The target is a UspA-like universal stress protein from Halobacteria. Its binding site combines acidic loops and helices with strands that offer hydrophobic side chains.

Target sequence: MHYLVAVDGSEPSDGALDHALMLSAALDASLTVAYAVEPNAVEPNADGDDSLYTEDPDDAEARGERIVADATGRAAENGVDAEAVLLYGDAVETITAYAAENGVDGIVVGHRGLSDRVEGMVGSVAKRLVANAAVPVTVVR

Starting design, a helical minibinder of 80 residues: SEEAKKAKEVAKTLGLMEKSLKKLVKFVKNLLKNLAAAIAAGTEEGKKLAAKIIKMIKGSFRFNRKANKFRIKHIKRILQ

The site includes the target's strand residues V37, L87 and Y88, loop residues such as P39, T54 and D56, and helix residues such as D58, E61, E93 and E101. Every structure and every effect on binding described here comes from computation, and none from experiment. Each design makes one or more replacements in the current lead, the highest-ranking binder up to that point.

## Design 1: position 60

What follows from replacing S with Y at position 60?

The design ranks higher and becomes the current lead. Serine only grazes the target's Y53 and P57, whereas tyrosine rests against target P39, T54 and P57 and hydrogen-bonds to the backbone of E55. A ring with a polar tip plausibly suits these prolines and the exposed backbone. The binder also shifts, and its K55 gains a salt bridge to target D58, so some benefit may be indirect.

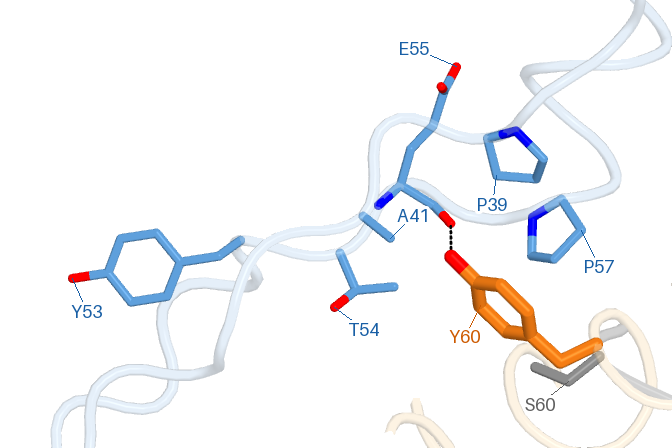
S to Y at position 60, with the old side chain in gray, the new one in orange, and target residues including P39, T54, E55 and P57 in blue. The close-ups each come from a single predicted structure, whose polar contacts are dashed; the text follows the consensus of the predictions, so the two can differ.

## Design 2: position 23

How does K to G at position 23 fare?

Predicted binding is weaker, so lysine stays. Its salt bridge to the target's E38 disappears, and binder F27 loses contact with target A41. The missing charge pair is a likely cause, and glycine may also loosen the binder's first helix.

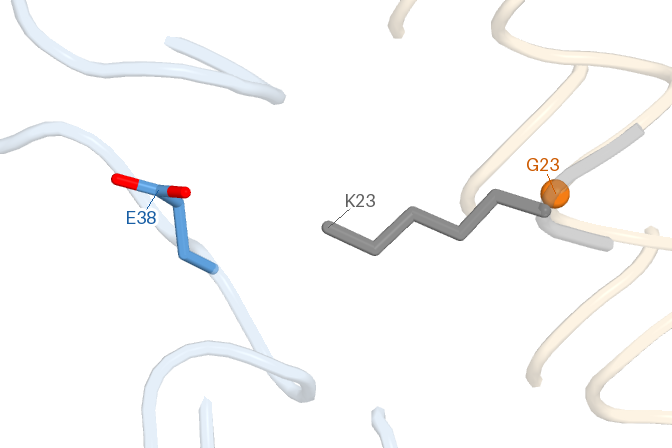
K to G at position 23, beside target E38.

## Design 3: position 70

What does F to Q at position 70 do?

It is predicted to stabilize the complex and is carried forward. Phenylalanine lies against the target's A97 and Y98. Glutamine instead meets the target strand at L87 and Y88, hydrogen-bonding to the Y88 backbone, while binder H74 gains contact with target A97. The amide probably helps by pairing with a backbone group that phenylalanine cannot satisfy.

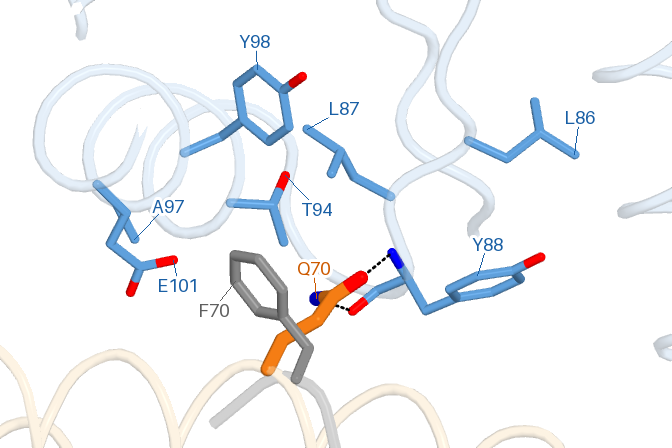
F to Q at position 70, with target L87, Y88, A97 and Y98.

## Design 4: positions 66 and 77

What happens with K to L at position 66 and R to K at position 77?

The pair ranks higher, and both join the current lead. Position 66 gives up a salt bridge to target E61 but stays against target Y88, whose ring may suit leucine better. Position 77 keeps target E101 and loses A100. Because the replacements arrive together, neither can take the credit alone.

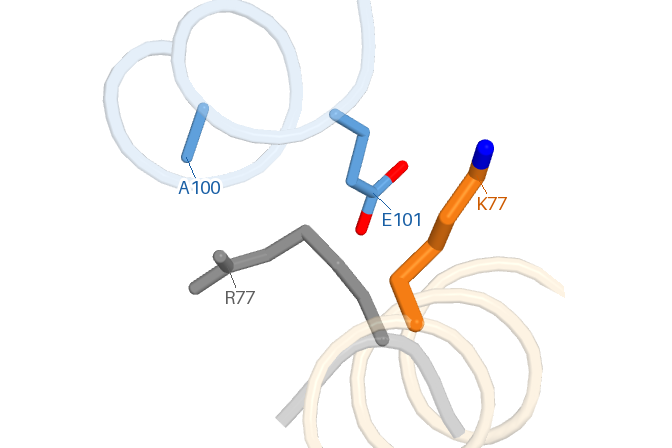
R to K at position 77, near target A100 and E101.

## Design 5: position 60

Where does Y to G at position 60 rank?

It ranks lower, and tyrosine is retained. Glycine merely brushes the target's P57, with no hold on P39, T54 or the E55 backbone. Binder N30 picks up target L52, apparently too little to compensate. Like serine, glycine seems too small to span this space.

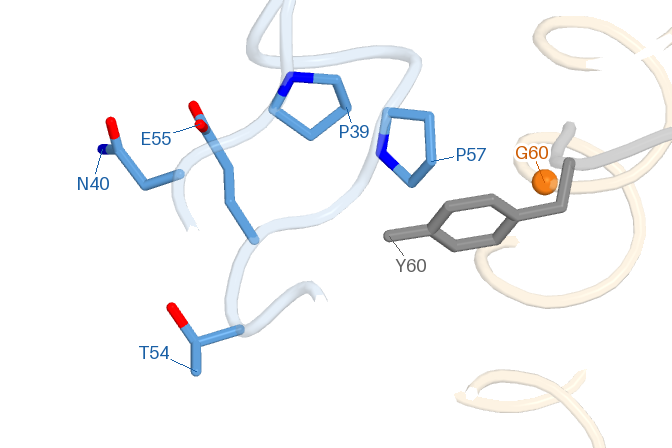
Y to G at position 60, with target P39, T54, E55 and P57.

## Design 6: position 55

What is the effect of K to Y at position 55?

The replacement is predicted to destabilize the complex and is dropped. Lysine forms salt bridges with the target's D56 and D58, while tyrosine finds no lasting partner. Binder K52 takes over at D56, but binder A67, Q70 and K77 lose their packing against target Y88, L87 and E101, respectively. This acidic spot appears to prefer a positive charge at 55.

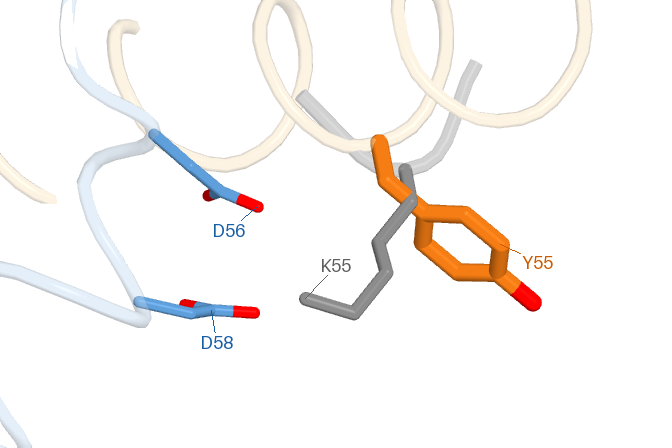
K to Y at position 55, beside target D56 and D58.

## Design 7: positions 16 and 27

How do L to K at position 16 and F to I at position 27 fare together?

Predicted binding is stronger, making this the current lead. Both sit in the first helix. Lysine lies against target E93 as leucine does, and position 27 trades a faint contact with target L52 for faint ones with A41 and T54. A positive charge near E93 may help, but no salt bridge appears, and the contacts do not explain the gain.

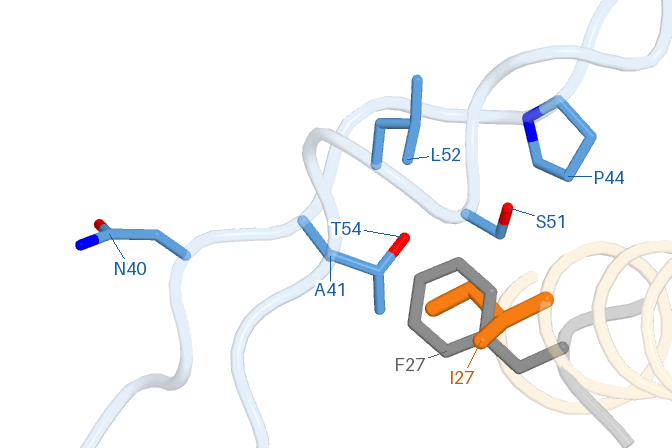
F to I at position 27, with target A41, L52 and T54.

## Design 8: position 70

What comes of Q to K at position 70?

The design ranks lower, so glutamine stays. Lysine lets go of the target's L87 and Y88, backbone hydrogen bond included. Nearby, binder A67 loses target Y88, and binder H74 loses target A97 and its hydrogen bond to E101. With phenylalanine and lysine both trailing glutamine, the amide looks more useful than bulk or charge.

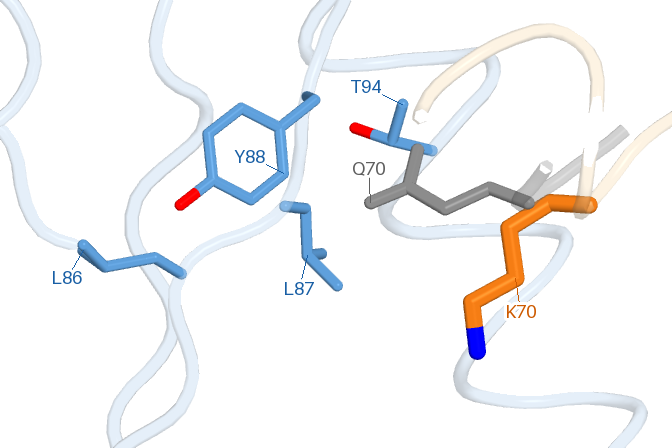
Q to K at position 70, near target L87 and Y88.

## Design 9: positions 33 and 71

What do K to E at position 33 and R to D at position 71 do?

Predicted binding is far weaker, and neither is kept. Binder R71 loses its salt bridge to target E93, and position 33 loses its light touch on target A46 and D47. Both new acids are probably repelled by the acidic surface. The broken salt bridge is the more obvious suspect, though the effects are not separated.

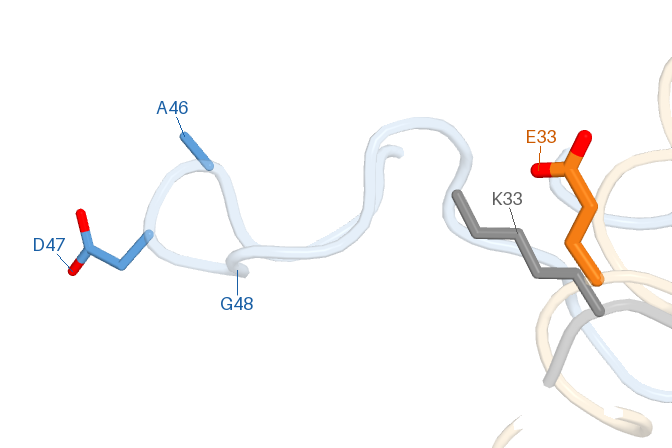
K to E at position 33, with target A46, D47 and G48.

## Design 10: positions 27 and 63

How does the binder respond to I to V at position 27 and F to S at position 63?

It ranks far lower, leaving the current lead in place. Phenylalanine nestles among the target's V37, E38, P39 and Y88, while serine scarcely reaches P39 and Y88. Valine loses only a marginal contact with target A41. The contacts point to position 63, but this pair alone cannot establish that.

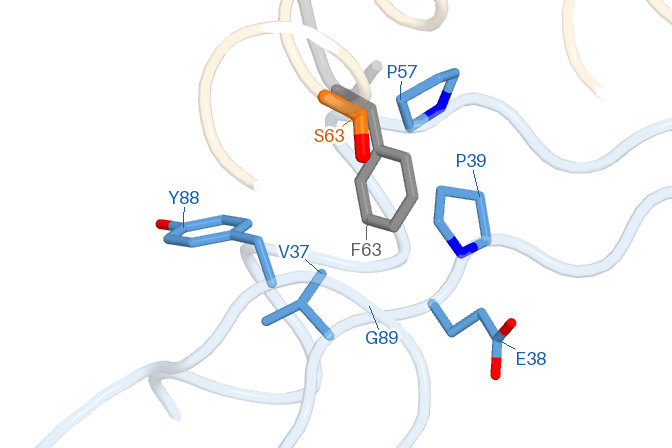
F to S at position 63, among target V37, E38, P39 and Y88.

## Design 11: position 34

What changes with N to V at position 34?

The ranking is about the same, and asparagine remains. Valine keeps the contact with the target's S51 but cannot make asparagine's hydrogen bond to it. That bond seems to add little, perhaps because water serves equally well as a partner.

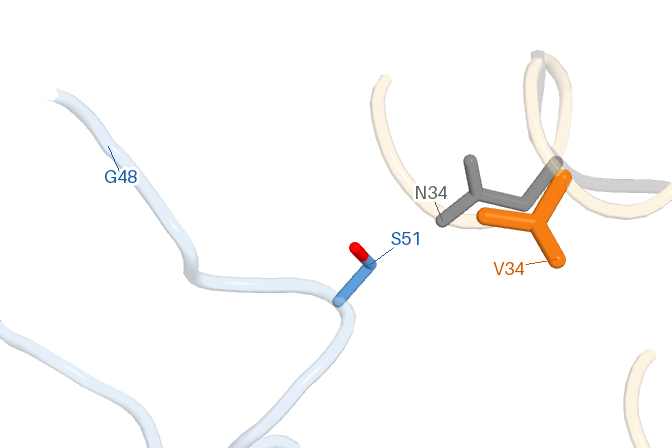
N to V at position 34, near target G48 and S51.

## Design 12: position 62

How does R to H at position 62 compare?

It is predicted to destabilize the complex greatly and is set aside. Arginine forms a salt bridge with the target's E61, whereas histidine makes no persistent contact. Shorter and mostly uncharged at neutral pH, histidine probably lacks both the reach and the charge for this pairing.

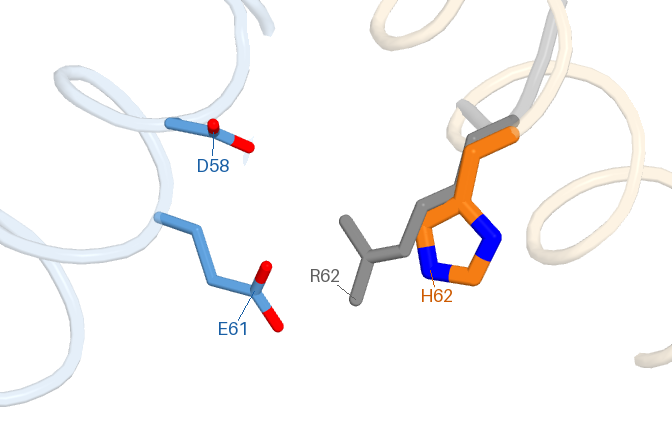
R to H at position 62, beside target D58 and E61.

## Design 13: positions 34 and 73

What results from N to T at position 34 with K to R at position 73?

Predicted binding is essentially unchanged, and the current lead stands. Threonine disengages from the target's S51, while arginine, like lysine, only skims target E101. Unless the effects cancel, this again suggests that position 34 is tolerant.

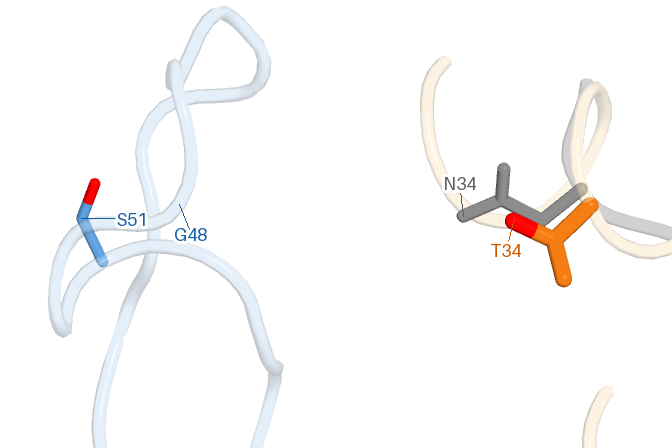
N to T at position 34, with target G48 and S51.

## Design 14: positions 60 and 66

Where do Y to Q at position 60 and L to Y at position 66 place the design?

It ranks lower, and both are discarded. Glutamine keeps the target's P57 but loses P39, T54 and the hydrogen bond to the E55 backbone. Tyrosine at 66 still meets target Y88. Losing the ring at 60 fits the serine and glycine results, although position 66 may contribute.

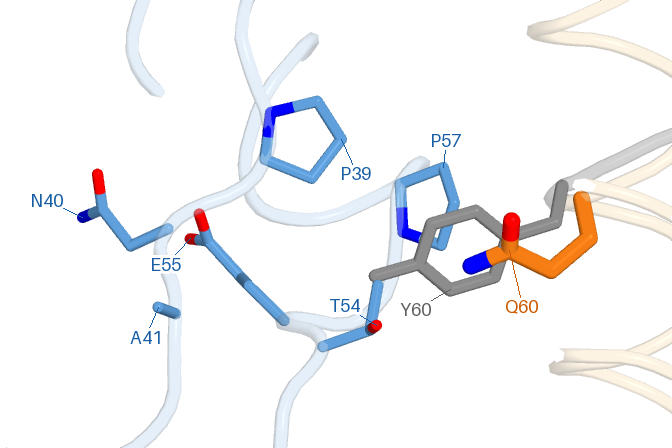
Y to Q at position 60, with target P39, T54, E55 and P57.

## Design 15: position 66

What does L to M at position 66 bring?

The design ranks about level with the current lead, which keeps leucine. Either side chain leans on the target's Y88, suggesting that similarly sized hydrophobic groups cover this ring about equally well.

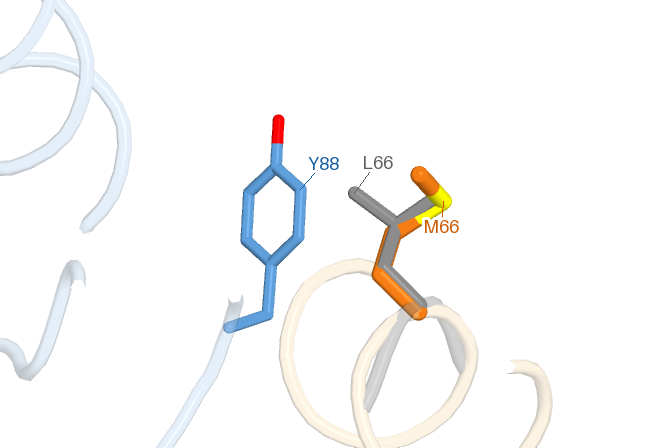
L to M at position 66, beside target Y88.

## Design 16: position 55

How does K to Y at position 55 fare now that the binder carries K16 and I27?

Predicted binding is again weaker, so lysine stays. This time tyrosine does lie against the target's D56 and D58 and hydrogen-bonds to D58. Even so, these neutral contacts seem a poor exchange for lysine's salt bridges.

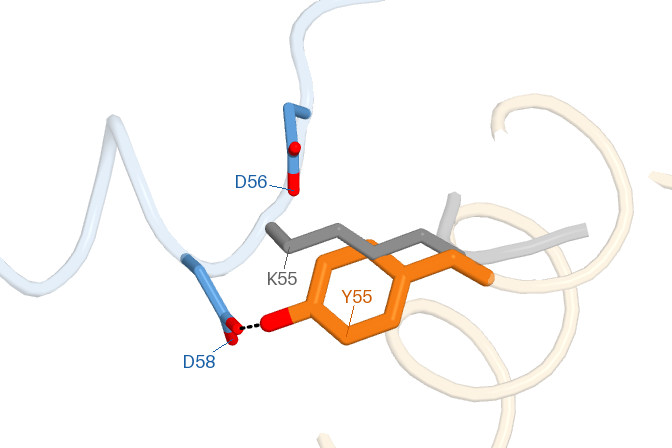
K to Y at position 55, with target D56 and D58.

## Design 17: position 63

What does F to S at position 63 do on its own?

The design ranks far lower, and phenylalanine is retained. Serine again loses the target's V37 and E38 and only grazes P39 and Y88. This replacement is therefore enough for a large drop without valine at 27, probably because it leaves a hydrophobic patch uncovered.

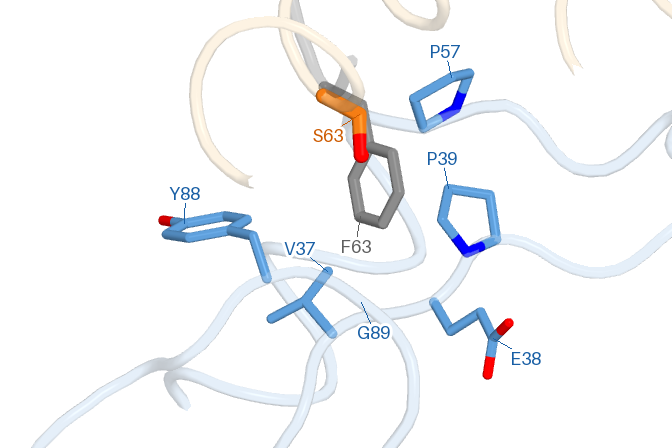
F to S at position 63, with target V37, E38, P39 and Y88.

## The resulting binder

Design 7 is the overall best, ranking far higher than the start, with a confidently predicted interface. It carries L to K at position 16, F to I at 27, S to Y at 60, K to L at 66, F to Q at 70 and R to K at 77.

Final sequence: SEEAKKAKEVAKTLGKMEKSLKKLVKIVKNLLKNLAAAIAAGTEEGKKLAAKIIKMIKGYFRFNRLANKQRIKHIKKILQ

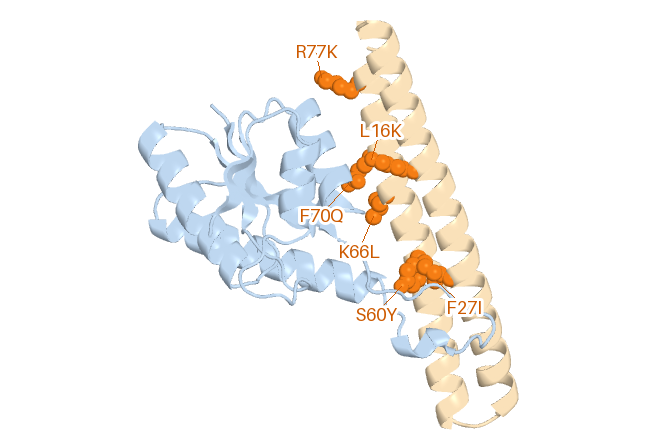
The whole final complex, with the target in pale blue, the binder in pale orange, and side chains that differ from the start as orange spheres.

The predictions favor an interface carried mainly by the binder's second helix. They call for phenylalanine at 63 against the target's V37, P39 and Y88, and tyrosine at 60 to cover target P39, T54 and P57 while bonding to the E55 backbone. Glutamine at 70 suits the backbone of target Y88, and leucine or methionine at 66 suits its ring. Position 34 appears to leave more freedom.

Around this center, the predictions favor long, positive side chains facing the target's acids: binder K55 for D56 and D58, binder R62 for E61, and probably binder R71 for E93. They disfavor small residues at 60 or 63, glycine at 23, tyrosine at 55, histidine at 62, lysine or phenylalanine at 70, and acids placed together at 33 and 71.